Designing a minibinder against a bacterial HMA domain

A surface rich in glycine and alanine gives a binder few side chains to grip. A partner has to lie close against it, find hydrogen bonds on exposed backbone, and make use of small nonpolar patches. This was the problem posed by a largely helical site on an HMA (heavy-metal-associated) domain-containing protein from Pseudomonadota.

Target sequence: MFKGWKYNREAQVEHITLNVDGMKCGGCENGIKTALSACDGVAEVTASHKDKTVAVGFDPAKVSLEQIKQTIVAQGFQVS

Starting binder, 65 residues: SMREIIAIRILRKLRRVRRKARRSRSARTRRDIRDLADGIQEQVSKGHLDDAIRNLELAIRIVNQ

Predicted starting complex, target first:
């Protein structure tokens, strides 16, 4: 029976890895992870100062890539 | 030196932020402040005071929400 079926929009998680310069140690990683995780729609964050990368899983219906980049810039880093 | 004064002020403010976070009902707030505090202490020990100040400002925003 199909009656009562609901289609819940599941989060459509996009994954991207950004090149980020200016992270000097694990403290910078913690700041980026905390700031991005506070954004609605950000699901996963991995930051590596050694690799100069920030990997982000996010729902593009809730947060834009530009907002993610601006959050990182506001923490004092450069995104390329 | 000025840098030592700045470092002391960062750590004093962090202590106040950590005290406020311990009273938070939000497990996420308590975890986030613990992680930021660890990072801030590392940044201060390495002389990365601008980075520490930015993380401290983030921590202050979180505990004041």

The binder met the site with its second and third helices and the loop between them. One end of the site held the target's Lys24, Cys25, Gly27 and Cys28. Farther along lay the target's Asn30, Thr34, Ala35 and Ser37, with its Gln75 and Gly76 alongside. Below, target residues are always identified as such, and all others belong to the binder.

The structures and binding outcomes described here were predicted, with no experimental measurements to support them. Each step changed the best design so far, called the incumbent, and was judged against it.

Step 1. Valine in place of Leu36, with arginine in place of Gln43, ranked far lower. In helix 2, Leu36 had rested on the target's Thr34 and Gln43 on its Gly27, but the variant could not be placed reliably. Valine has a shorter reach than leucine, and arginine adds length and charge, so either might have spoiled the fit.

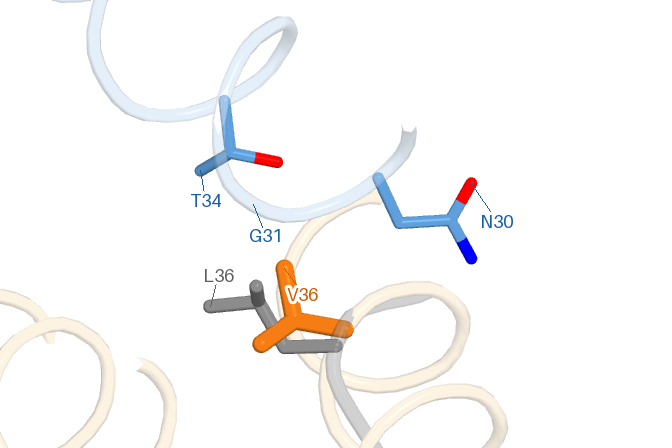
Valine (orange) in place of Leu36 (gray), laid onto the incumbent's pose, with the target's Asn30, Gly31 and Thr34 in blue. Dashes in these pictures mark polar contacts in a single prediction; the text counts only contacts that most of the models share.

Step 2. Arginine in place of Leu58 was expected to reduce affinity sharply. This helix 3 leucine had lain against the target's Thr34 and Ala35, and no dependable binding arrangement emerged without it. The methyl groups of those target residues probably suited a hydrocarbon partner much better than a long, charged one.

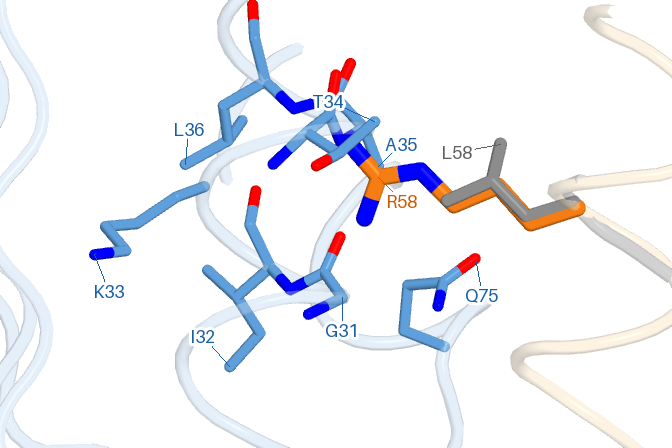
Arginine in place of Leu58, overlaid on the incumbent's pose near the target's Thr34, Ala35 and Gln75.

Step 3. Serines in place of both Leu36 and Gly39 gave a much poorer predicted binder. Leu36 had covered the target's Thr34, while Gly39, a turn along helix 2, had grazed its Gly27 and Asn30. The variant's position was uncertain. Lost nonpolar contact and crowding where there had been no side chain were both plausible causes.

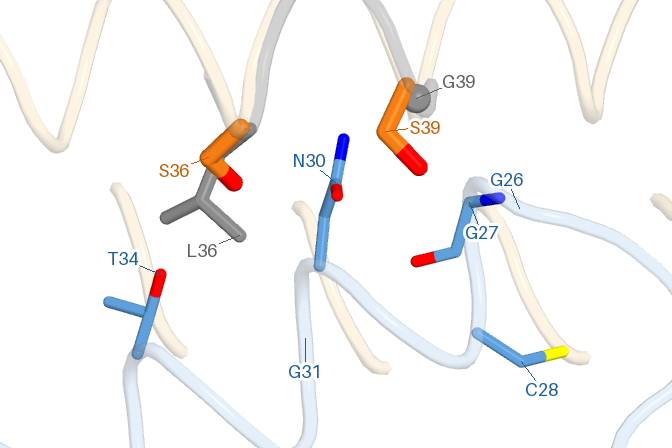
Serines in place of Leu36 and Gly39, overlaid on the incumbent's pose by the target's Gly27, Asn30 and Thr34.

Step 4. With threonine in place of Asp35, the design came out far behind in the prediction. Asp35, in helix 2, had used its backbone to hydrogen-bond with the target's Asn30, and the variant found no convincing placement. Threonine has the same backbone groups, so that contact did not explain the loss.

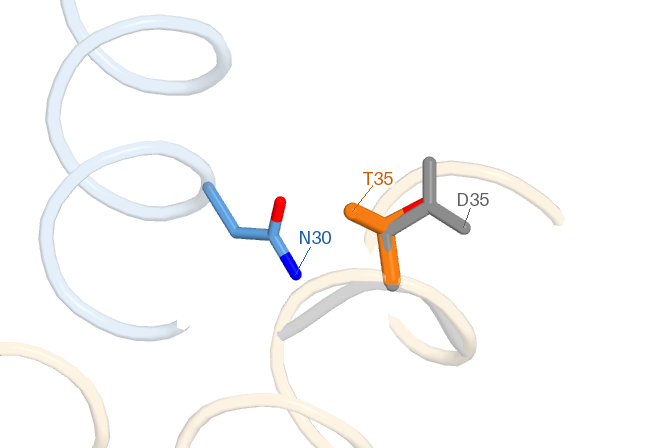
Threonine in place of Asp35, overlaid on the incumbent's pose beside the target's Asn30.

Step 5. Isoleucine in place of Asp35 and glutamine in place of Arg54 together ranked lower. From helix 3, Arg54 had hydrogen-bonded to the backbone of the target's Gln75 and lain across that residue and its neighbour Gly76. The shorter glutamine may have fallen short, but the complex was uncertain, and the change opposite the target's Asn30 could also have been responsible.

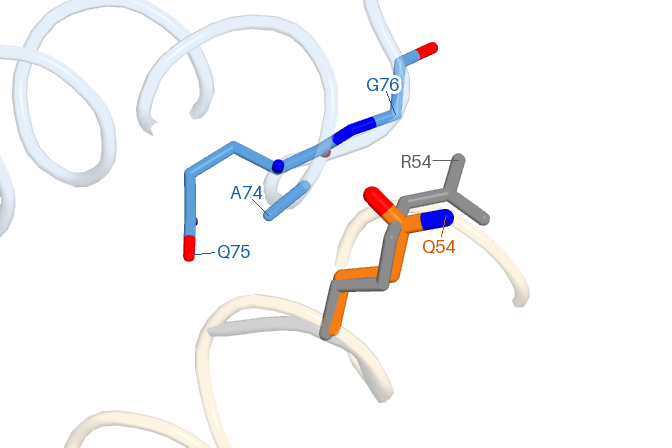
Glutamine in place of Arg54, overlaid on the incumbent's pose by the target's Ala74, Gln75 and Gly76.

Step 6. Lysine in place of Arg28 was expected to enhance affinity greatly, and this design became the incumbent. Arg28, in helix 2, had hydrogen-bonded to the backbone of the target's Ser37, whereas lysine made no lasting contact with the target. The positive charge remained on a smaller end group, but the contacts did not account for the gain. A hydrogen bond in a model was evidently no proof that a residue was the best choice.

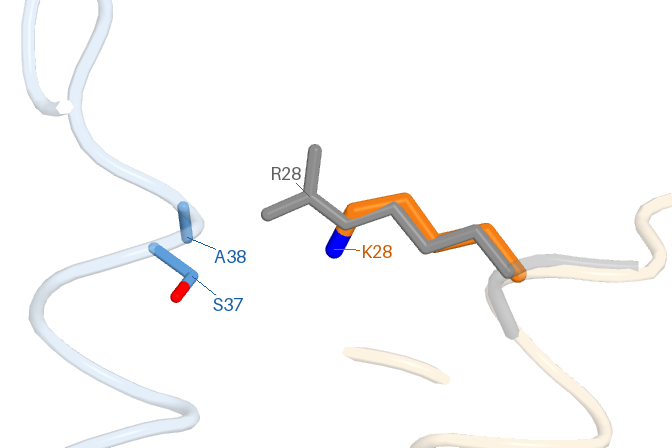
Lysine in place of Arg28, near the target's Ser37 and Ala38.

Step 7. Glycine in place of Asp35 ranked far lower. The backbone hydrogen bond to the target's Asn30 survived, which suggested a cause beyond that contact. Glycine's flexibility may have made helix 2 less stable, though this would not explain the earlier result with threonine.

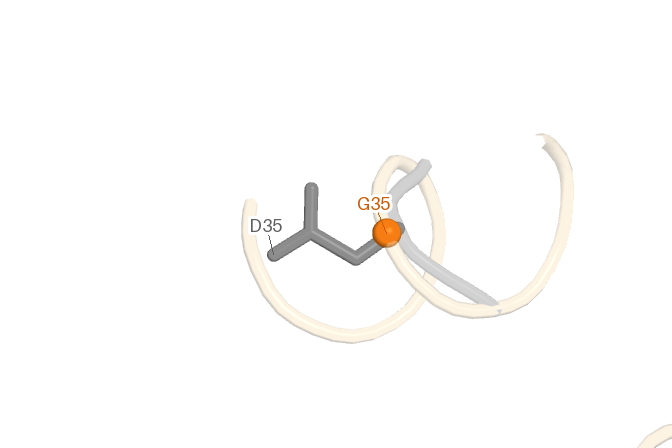
Glycine in place of Asp35, with no target residue near enough to be drawn.

Step 8. Methionine in place of Asp32, together with arginine in place of Gln41, made a better predicted binder, and both helix 2 changes were carried forward. Met32 lay against the target's Thr34 as the aspartate had, while position 41 had no persistent contact before or after. Lys28 also gained a hydrogen bond to the backbone of the target's Ser37. A flexible nonpolar chain may have suited the threonine methyl group better than a carboxylate did, but neither change was tested alone.

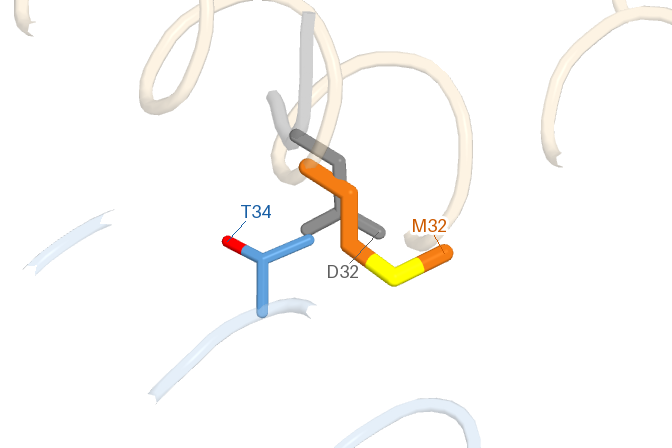
Methionine in place of Asp32, beside the target's Thr34.

Step 9. Tyrosine in place of Gly39 and valine in place of Asn55 were expected to yield a much weaker binder. Asn55, in helix 3, had linked two parts of the target through hydrogen bonds to its Gly27 backbone and its Gln75. A valine side chain can make neither, and a tyrosine ring may not have fitted where glycine approached the target's Gly27 and Asn30. No trustworthy complex was available to distinguish these explanations.

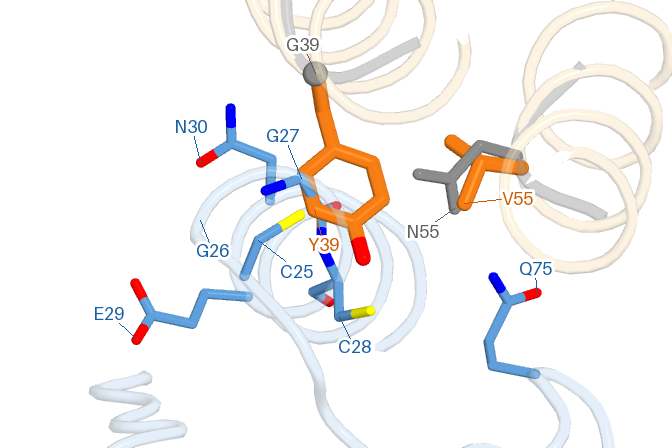
Valine in place of Asn55 and tyrosine in place of Gly39, overlaid on the incumbent's pose by the target's Gly27, Asn30 and Gln75.

Step 10. The pairing of isoleucine in place of Asp35 with phenylalanine in place of Leu36 came out far behind in the prediction. The original residues had met the target's Asn30 and Thr34, respectively, and the new ones could not be located with confidence. Added hydrophobicity was not enough, perhaps because the branched chain or the rigid ring had an unsuitable shape.

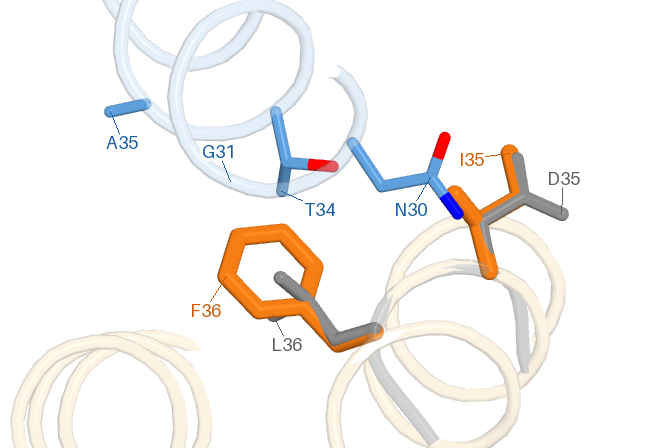
Phenylalanine in place of Leu36 and isoleucine in place of Asp35, overlaid on the incumbent's pose by the target's Asn30 and Thr34.

Step 11. Threonine in place of Asp35, tried on the current incumbent, ranked about level and was not kept. Thr35 preserved the backbone hydrogen bond to the target's Asn30 and also leaned against that residue, without evident benefit. The same change had been very costly in step 4, before Lys28, Met32 and Arg41 were present. Its effect therefore depended on the surrounding sequence.

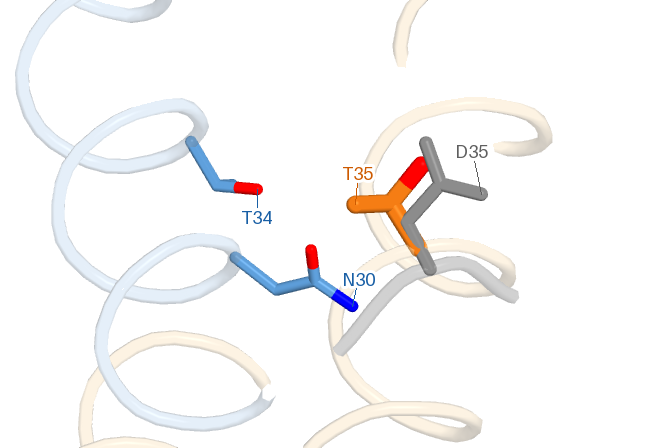
Threonine in place of Asp35, with the target's Asn30 and Thr34.

Step 12. Arginine in place of Met32, with aspartate in place of Glu42, was expected to reduce affinity substantially. Glu42, in helix 2, had touched the target's Cys25 and hydrogen-bonded to its Gly27 backbone, but the variant had no well-defined placement. Aspartate, one methylene shorter, may have lacked the reach. Alternatively, arginine may have been a poorer partner than methionine for the target's Thr34.

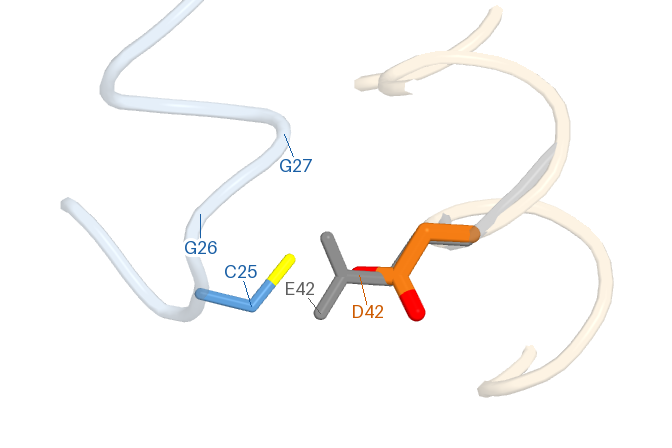
Aspartate in place of Glu42, overlaid on the incumbent's pose by the target's Cys25, Gly26 and Gly27.

Step 13. With tryptophan in place of His48 and leucine in place of Ile62, the design ranked far lower. In the loop, Trp48 kept histidine's contact with the target's Lys24 and extended to its Cys25. In helix 3, Leu62 still only brushed the target's Thr34, and now also its Ala38. Meanwhile, Asp51 lost contact with the target's Cys28. The larger ring might have disturbed that corner of the interface, although its effect was not isolated.

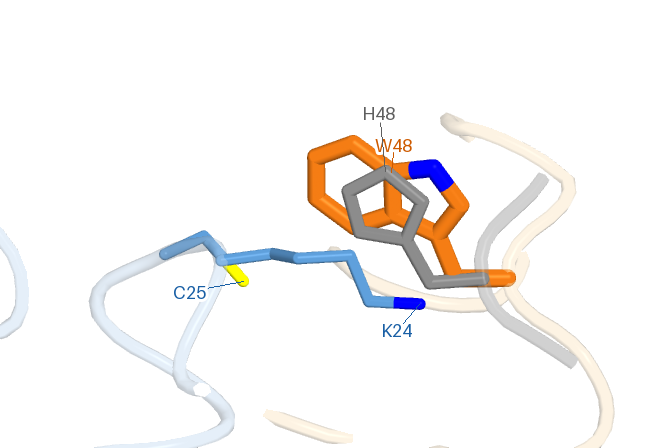
Tryptophan in place of His48, beside the target's Lys24 and Cys25.

Step 14. Glutamine in place of Glu57 left predicted binding essentially unchanged, and the incumbent stayed. Neither residue engaged the target consistently from this helix 3 position, which was probably why removing the charge mattered little.

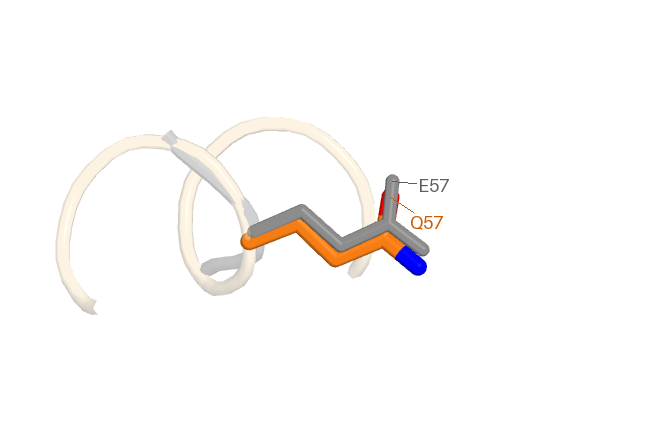
Glutamine in place of Glu57, with no target residue close enough to appear.

Step 15. Tyrosine in place of Asp35 and glutamine in place of Glu42 produced a far poorer predicted binder. The variant's orientation was too doubtful to show whether the contacts with the target's Asn30, Cys25 and Gly27 survived. Glutamine keeps glutamate's length but is neutral, so it may have accepted a hydrogen bond from the target's backbone less well. The bulky tyrosine was an equally possible cause.

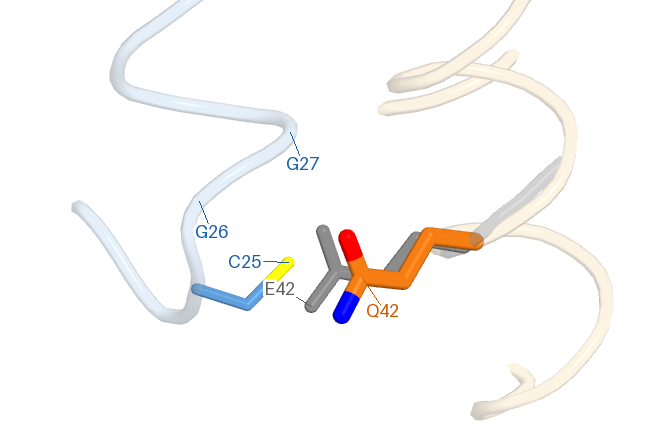
Glutamine in place of Glu42, overlaid on the incumbent's pose by the target's Cys25, Gly26 and Gly27.

Step 16. A variant with phenylalanine in place of Lys28 and leucine in place of His48 was expected to be a weaker binder. Phenylalanine, lacking a side-chain donor, traded the hydrogen bond to the target's Ser37 for a glancing touch. Leu48 met the target's Cys25 as well as its Lys24. Losing polar character at either position may have outweighed the added contact.

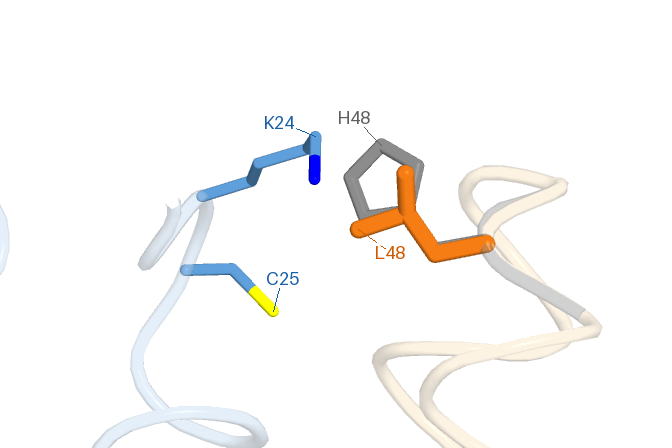
Leucine in place of His48, beside the target's Lys24 and Cys25.

Step 17. Glutamate in place of His48 came out far behind in the prediction. It lay against the target's Lys24 and Cys25 but formed no salt bridge with the lysine, which already had Asp51 as a partner in the incumbent. All three replacements for His48 had reached the target's Cys25, and all belonged to lower-ranked designs. Histidine's compact polar ring perhaps suited this loop best, though only this step tested the position alone.

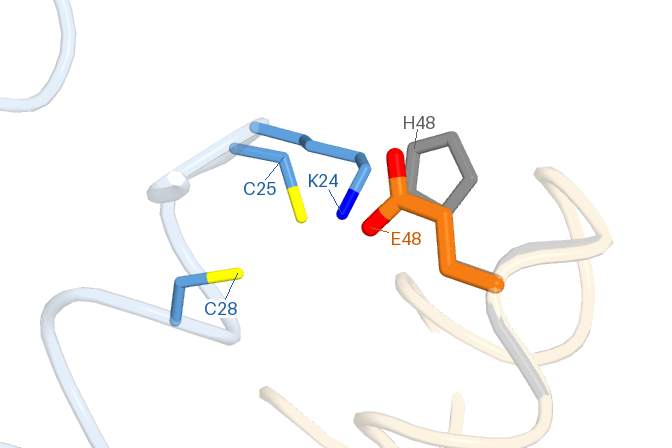
Glutamate in place of His48, with the target's Lys24, Cys25 and Cys28.

Step 18. Isoleucine in place of Asp35, combined with asparagine in place of Leu58, ranked far lower, and no reliable complex emerged. As in step 2, a polar residue had replaced the leucine covering the target's Thr34 and Ala35, consistent with a need for nonpolar contact there. However, every variant with Ile35, at the position facing the target's Asn30, had also fallen behind, so the cause remained open.

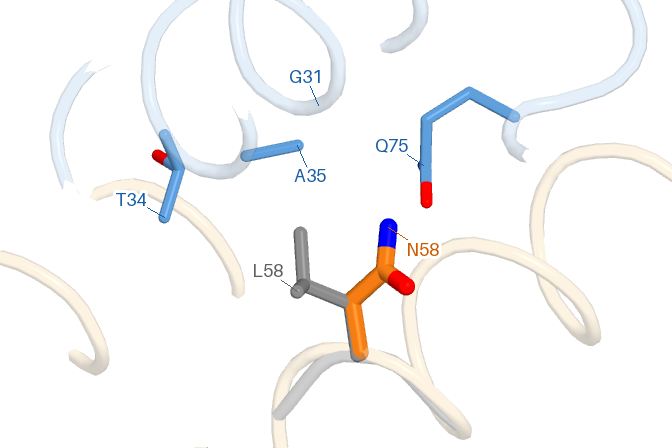
Asparagine in place of Leu58, overlaid on the incumbent's pose by the target's Thr34, Ala35 and Gln75.

The best design overall came from step 8. It carried lysine in place of Arg28, methionine in place of Asp32 and arginine in place of Gln41. It ranked far higher than the start, and its interface was predicted with confidence.

Final binder: SMREIIAIRILRKLRRVRRKARRSRSAKTRRMIRDLADGIREQVSKGHLDDAIRNLELAIRIVNQ

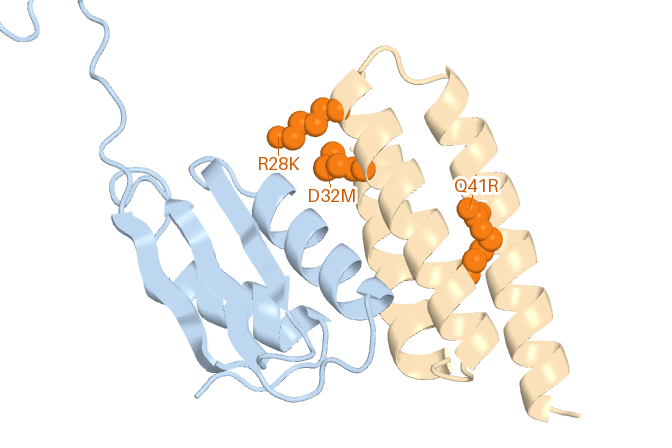
The final complex, with the target in pale blue, the binder in pale orange, and the changed side chains Lys28, Met32 and Arg41 as orange spheres.

The predictions favored nonpolar, nonaromatic side chains around the target's Thr34 and Ala35, supplied by Met32, Leu36 and Leu58, with the most direct evidence for Leu58. Elsewhere they favored polar groups able to reach the target's backbone: Glu42, Gln43 and Asn55 at its Gly27, Arg54 at its Gln75, and lysine rather than arginine at position 28, by its Ser37. His48 and the salt-bridging Asp51 met the target's Lys24, while Lys46 rested on its Cys25.

The predictions argued against arginine at binder position 58, glutamate at 48 and glycine at 35, where aspartate or, in the final background, threonine served. Paired changes also cautioned, less conclusively, against enlarging Gly39, replacing Leu36, shortening or neutralizing Glu42, and removing the amide of Asn55. Overall, they favored a close fit with well-placed polar groups over extra bulk or extra contact.